Scientist: The target is a PPC domain-containing protein from unclassified Elusimicrobiota, possibly just one domain of it, and the binder is a 90-residue minibinder.

The target sequence is MKSRTVKRVFQFRVPPGEDLTEFLTEFCRAKKIRFGTVSCIGAVSKATLGYYEQIGKRYVKKILREELEIVSCLGNVSLRDGEPFLHLHAALSDAKLRTLGGHWFPGSTVFAAEVCITELSGSPETRLPDAASGLALWPCGL

The starting design is SEEEERELIRQLEELIARHRVARDAAERAAGSAEAEDERRAGELVRVPPDSPDGRPGVPKKRSPLDAEFVEQWIAIADKIDAERRRQAAQ

Where does the binder sit?

Colleague: The structures and the effects of mutations are all computed, not measured. In the model, the binder's third helix lies across target F12, P15, F23 and F27, bordered by the charged E18, E22, E26 and K31, and its first helix reaches the target loop around G17. A long binder loop pairs backbone to backbone with the target strand from Y59 to I63, then passes target R80, F85 and F105.

Scientist: With that as the working design, what is the net effect of W73M on binding?

Colleague: A predicted net loss. Binder W73, in the third helix, rests against target F12, P15, F23 and F27. Methionine keeps P15 and F23 but loses the other rings, suggesting that this hydrophobic patch needs a broad side chain to cover it. W73 stays.

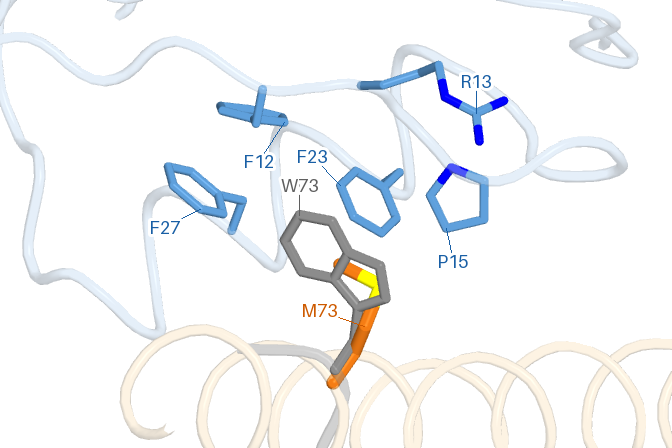
W73M beside target F12, P15, F23 and F27, with the old side chain gray, the new one orange and target residues blue. Here and below, any dashes link polar atoms that lie close in one sampled model; the description keeps to bonds found in a majority of the models.

Scientist: What does E38A+R46P do to complex formation?

Colleague: It is predicted to leave it unaffected. Binder E38, in the second helix, gives up a salt bridge to target R65. In the loop, proline at 46 still touches target R58 but loses the salt bridge to target E53 and the contact with V60. It also removes a positive charge beside R58, which may offset those losses. Neither mutation is kept.

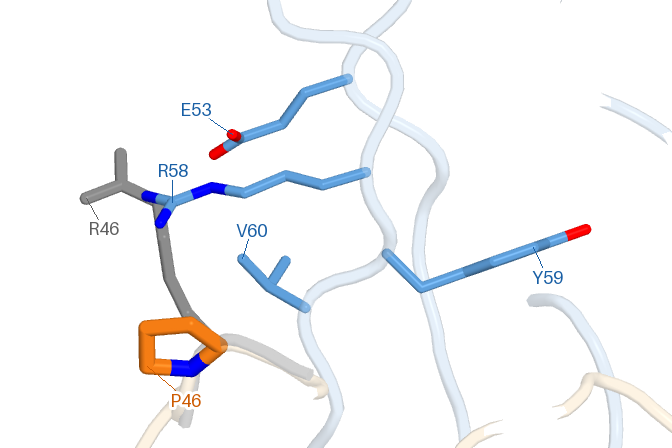
R46P with target E53, R58, Y59 and V60.

Scientist: How does A67Y+E71F affect the bound state?

Colleague: It is predicted to destabilise it. Both positions are in the binder's third helix. Tyrosine only grazes target E26, as alanine does, and phenylalanine loses the glutamate's faint contact with target A30. Binder F69 also comes away from target F23, and binder R62 stops resting against R29. The added bulk may disturb how the helix sits, though neither mutation can be singled out.

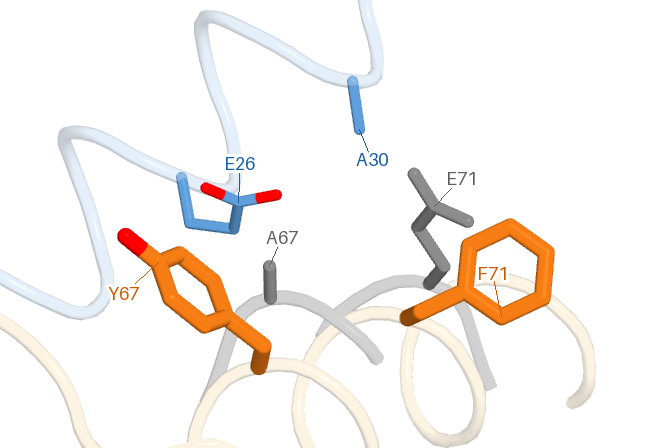
A67Y+E71F with target E26 and A30.

Scientist: Could R55K+P59L weaken the interaction?

Colleague: Unlikely; it is expected to stay similar. In the binder loop, R55 forms a salt bridge with target D81 but also lies against the like-charged R80. Lysine loses the bridge and hardly reaches R80, while leucine at 59 keeps target T25 and loses E22. Those contacts seem to contribute little overall, and the working design is unchanged.

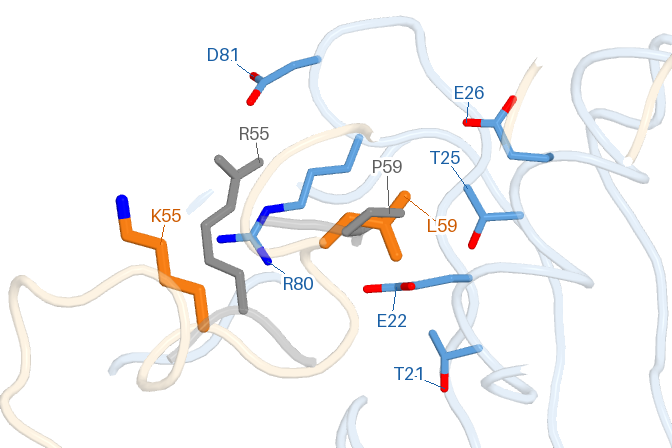
R55K+P59L with target E22, T25, R80 and D81.

Scientist: How does E43Y rank against the working design?

Colleague: Level with it in predicted binding. Glutamate and tyrosine at this binder loop position both just skim target K61, K62 and I63, so the ring finds nothing new to hold.

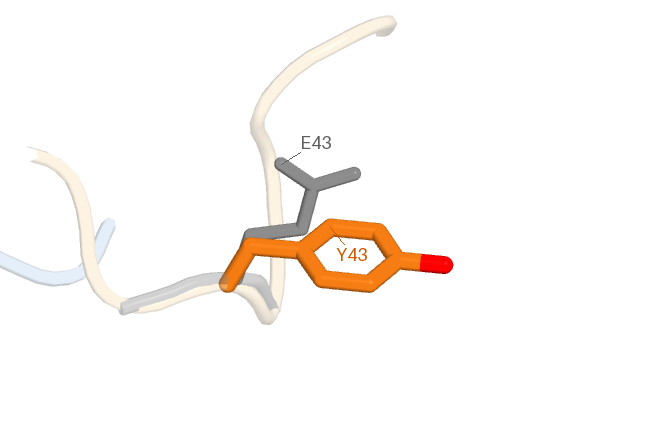
E43Y, with no target residue close enough to be drawn.

Scientist: What is the net effect of R62Q?

Colleague: None is predicted. Binder R62, late in the loop, makes a salt bridge with target E26 but sits near the positive R29. Glutamine touches both and hydrogen-bonds to E26, plausibly trading a weaker attraction for less repulsion. Arginine stays.

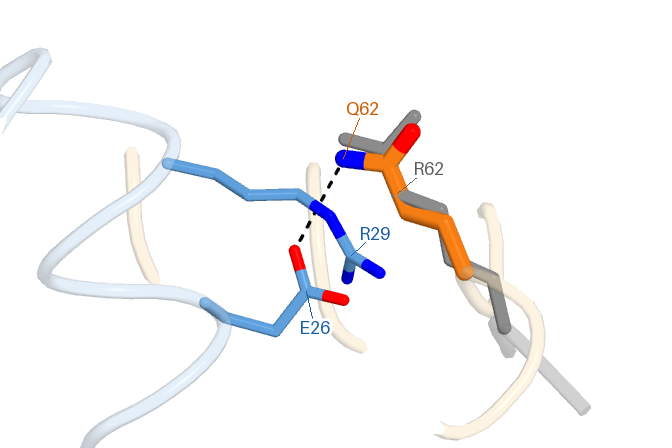
R62Q with target E26 and R29.

Scientist: What do you predict for complex formation with G54M?

Colleague: No real change. The binder's loop glycine scarcely meets target Y59, whereas methionine lies against R58 and Y59, and binder D53 gains contact with target F105. The contacts don't explain why this brings no benefit.

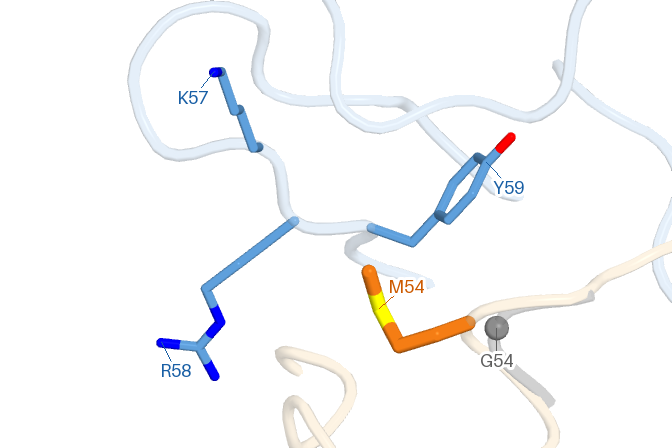
G54M with target K57, R58 and Y59.

Scientist: How would you describe the bound state with D37Q+V47L?

Colleague: Unaltered in the prediction. Position 37, in the binder's second helix, stays at the fringe near target I63. In the loop, leucine at 47 reproduces valine's backbone hydrogen bond to target Y59 and its contacts with Y59, K61 and F105. Either hydrophobic side chain appears to serve, and the starting sequence remains the working design.

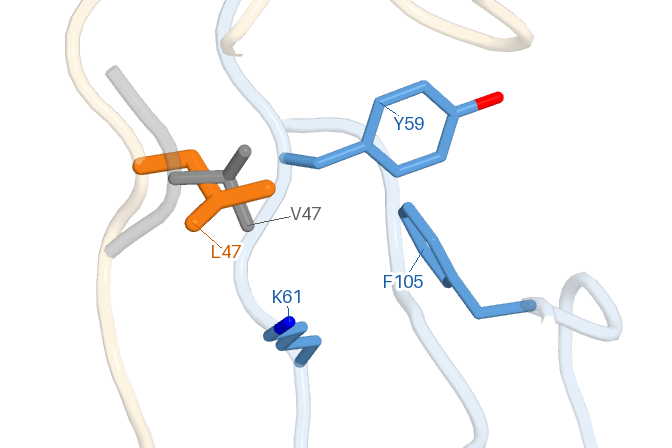
V47L with target Y59, K61 and F105.

Scientist: Could R55W weaken the interaction?

Colleague: Unlikely; it is predicted to strengthen it. The binder's arginine leaves target R80 and D81, and tryptophan settles among target Y59, F85, H87, H103, R127 and L135. The loop rearranges too: binder P56 leaves target Y59 and F105 for L135 and A136, and its backbone hydrogen-bonds to R80. The lysine design also eases away from R80 without a gain, so the likelier cause is a large ring filling this aromatic-rich pocket. R55W joins the working design.

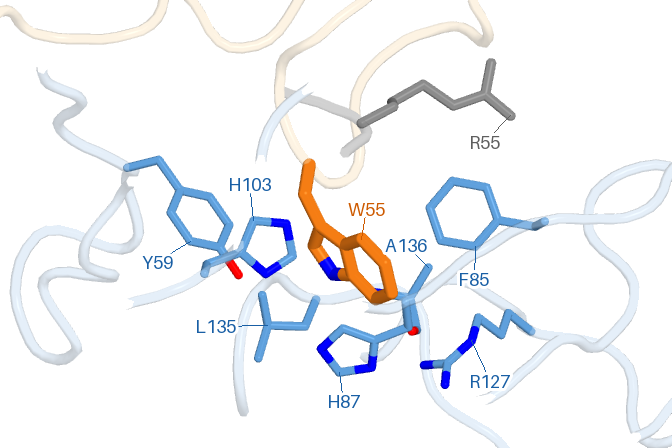
R55W with target Y59, F85, H87, H103, R127 and L135.

Scientist: Where does K60R+D66H rank against that?

Colleague: Above it in predicted binding. Binder D66, in the third helix, puts a negative charge near target E22. Histidine instead rests against E22 and hydrogen-bonds to target E18. In the binder loop, position 60 exchanges lysine's salt bridge to E22 for an arginine contact with target P106, and binder R20 now reaches target G17. Relieving the repulsion is a plausible reason, but the mutations' shares can't be separated. Both are carried forward.

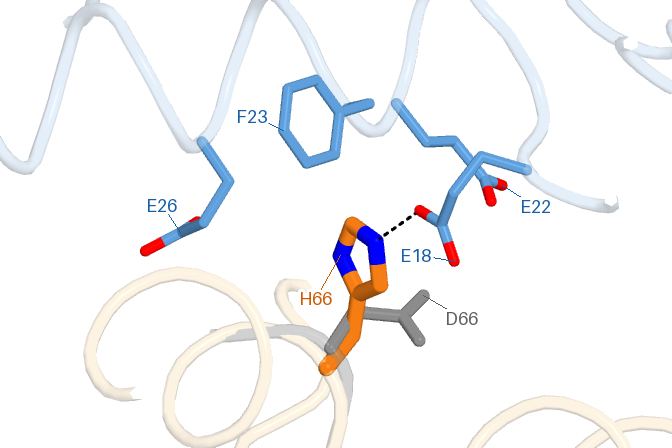
D66H with target E18, E22, F23 and E26.

Scientist: What is the net effect of F69I?

Colleague: A large predicted loss. Binder F69 extends from the third helix to target P15, E18 and F23, and isoleucine makes no lasting contact with the target. Being hydrophobic is apparently not enough without the ring's reach. F69 stays.

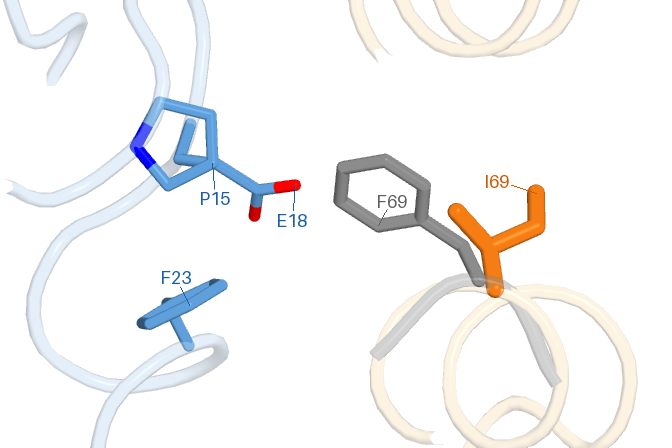
F69I with target P15, E18 and F23.

Scientist: What happens to complex formation with D78E?

Colleague: It is predicted to be unaffected. Either acid, farther along the binder's third helix, forms a salt bridge with target K31, so the extra length seems unimportant. Aspartate is retained.

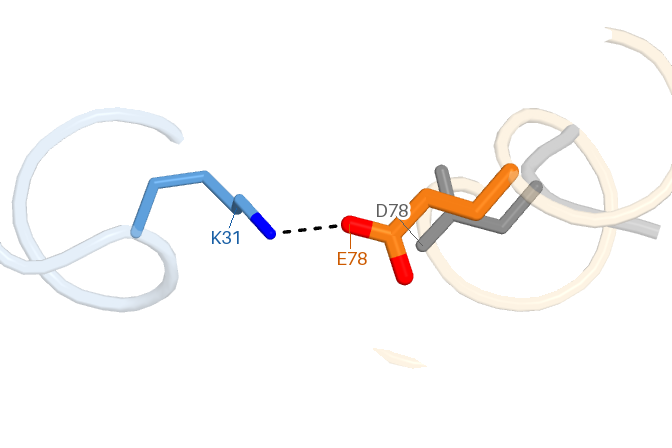
D78E with target K31.

Scientist: What is the impact of R62K+A67F on the bound state?

Colleague: It is destabilised in the model. The binder's lysine shifts to target E22, giving up arginine's salt bridge with E26 and its contact with R29. Phenylalanine at 67 touches E26, which alanine already does in the working design, and contacts shift along the binder loop. Both designs with a ring at 67 fare worse, but each has a second mutation, so the cause is uncertain.

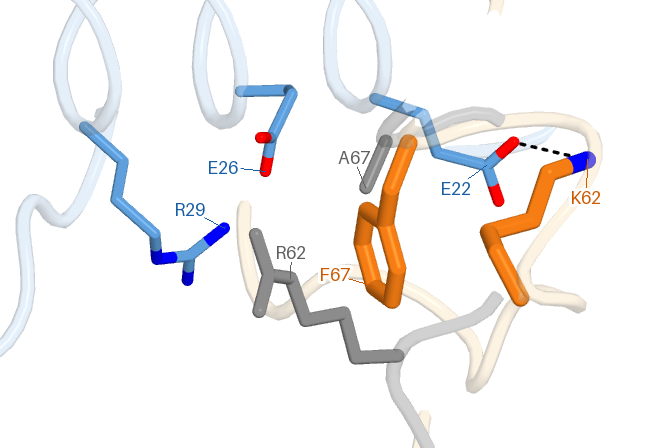
R62K+A67F with target E22, E26 and R29, the old binder laid onto the new pose.

Scientist: Could H66R+F69N weaken the interaction?

Colleague: Yes, it is predicted to. Arginine at binder 66 lies against target E22 and E26 but loses histidine's hydrogen bond to E18, and binder H19 loses its bond to E18 too. Asparagine at 69 lets go of target P15, E18 and F23. As with F69I, the missing ring is a likely cause, though the arginine's own effect is unknown.

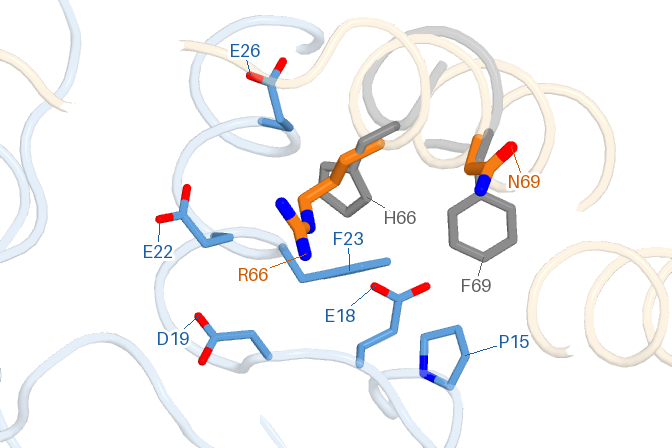
H66R+F69N with target P15, E18, E22, F23 and E26.

Scientist: How does V45M rank?

Colleague: Level with the working design in the prediction. This binder loop residue keeps its backbone hydrogen bond and side-chain contact with target K61, and methionine also reaches I63. The backbone pairing, available to either residue, probably matters more than the added reach.

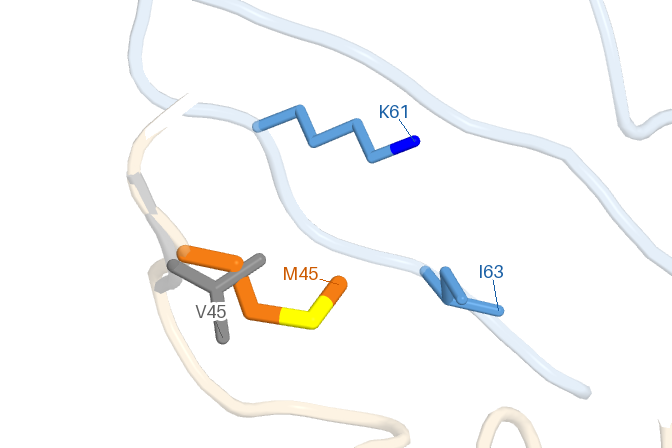
V45M with target K61 and I63.

Scientist: And the net effect of A33E?

Colleague: No net effect is predicted. Neither side chain at this position in the binder's second helix engages the target. Binder E38 loses its salt bridge to target R65 without apparent cost, in line with the E38A+R46P result.

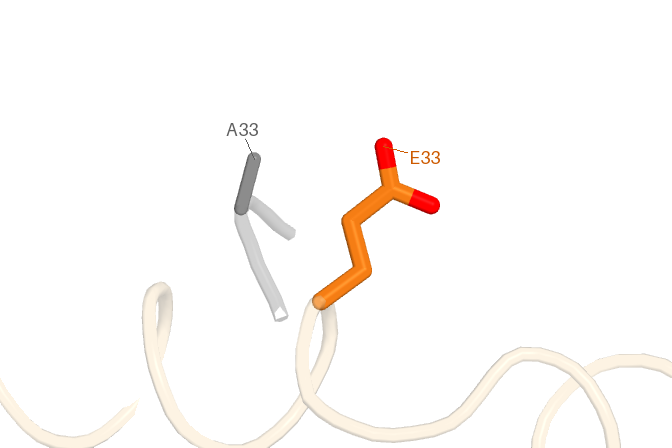
A33E, with the old binder laid onto the new pose and no target residue close enough to be drawn.

Scientist: What does V70A do to complex formation?

Colleague: It is predicted to disfavour it. Binder V70 sits between F69 and W73 along the third helix, against target F23 and E26. Alanine still touches both but offers less surface, and binder H66 loses its hydrogen bond to target E18. Looser packing of the helix is a reasonable inference, and valine stays.

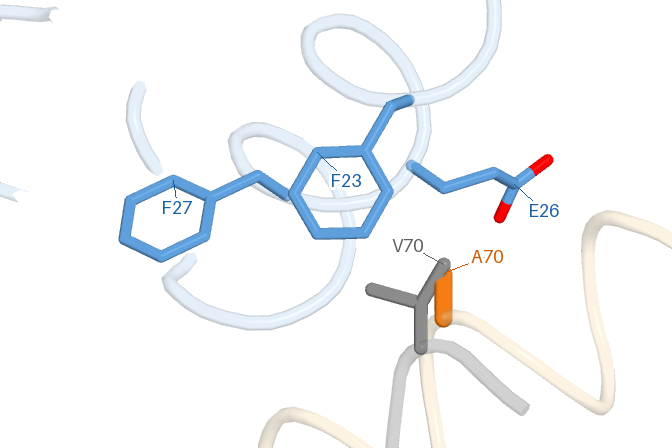
V70A with target F23, E26 and F27.

Scientist: How does the bound state respond to E43I+R62E?

Colleague: It is predicted to be destabilised. Isoleucine at binder 43 remains peripheral to target K61, K62 and I63. Glutamate at binder 62 loses the salt bridge to target E26 and has no stable contact, while binder P56 loses its hydrogen bond to target R80. Given that E43Y is tolerated, I suspect the charge reversal near E26, but this design doesn't isolate it.

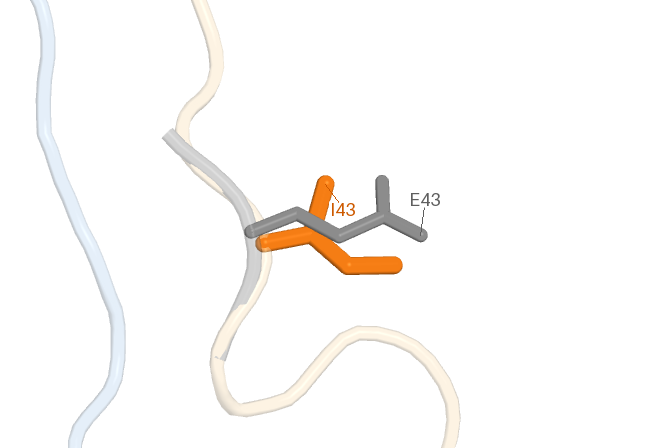
E43I, with no target residue close enough to be drawn.

Scientist: Could L44Y weaken the interaction?

Colleague: Unlikely; predicted binding stays similar. The binder's loop leucine touches target V60 and K62, and tyrosine keeps only K62. The V60 contact looks dispensable, but the ring adds nothing, so leucine remains.

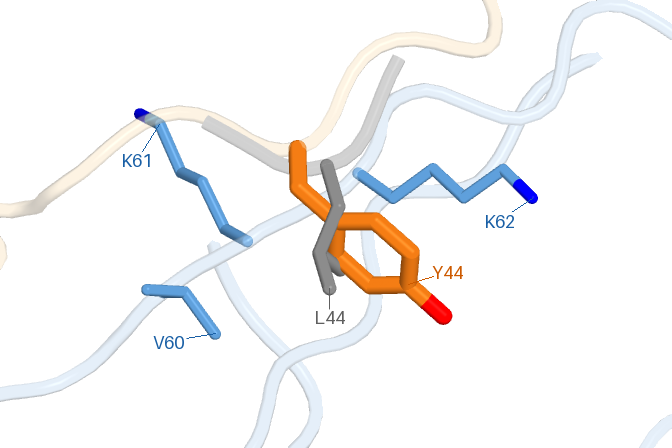
L44Y with target V60, K61 and K62.

Scientist: Which design comes out best overall?

Colleague: The one carrying R55W+K60R+D66H. It ranks above the start and has a confidently predicted interface, though whether it really binds is unknown.

Its sequence is SEEEERELIRQLEELIARHRVARDAAERAAGSAEAEDERRAGELVRVPPDSPDGWPGVPRKRSPLHAEFVEQWIAIADKIDAERRRQAAQ

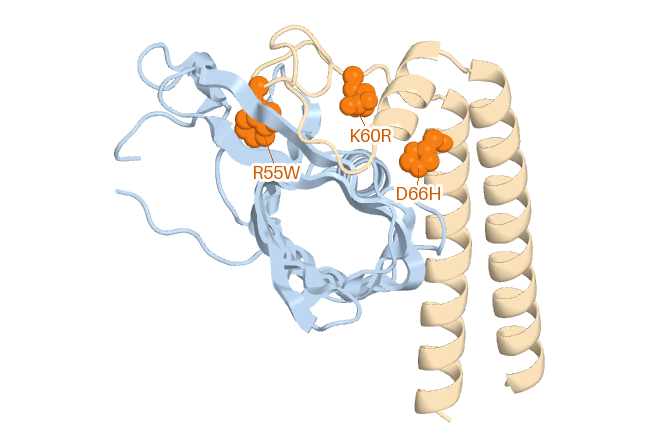
The whole final complex, with the target pale blue, the binder pale orange and the side chains that differ from the start as orange spheres.

Scientist: So what does this target want from a binder?

Colleague: The predictions favour large rings at particular places. Binder F69 and W73, supported by V70, cover the target patch of F12, P15, F23 and F27, and smaller side chains at those positions fare worse. Binder W55 fills a separate pocket lined by target Y59, F85, H87 and H103, and hydrogen-bonds to H103 in the final model. The binder's backbone at 42, 45 and 47 pairs with the target strand from Y59 to I63, where the nearby side chains tolerate substitution.

Around the target's acidic E18, E22 and E26, the predictions favour hydrogen-bond donors: histidine at binder 66, paired with arginine at 60, and arginine or glutamine at 62. Either acid at binder 78 suits target K31. They argue against shrinking the hydrophobic anchors and, less firmly, against acids at binder 62 or 66 and rings at 67. Extra bulk at the edge of the interface brings no predicted gain.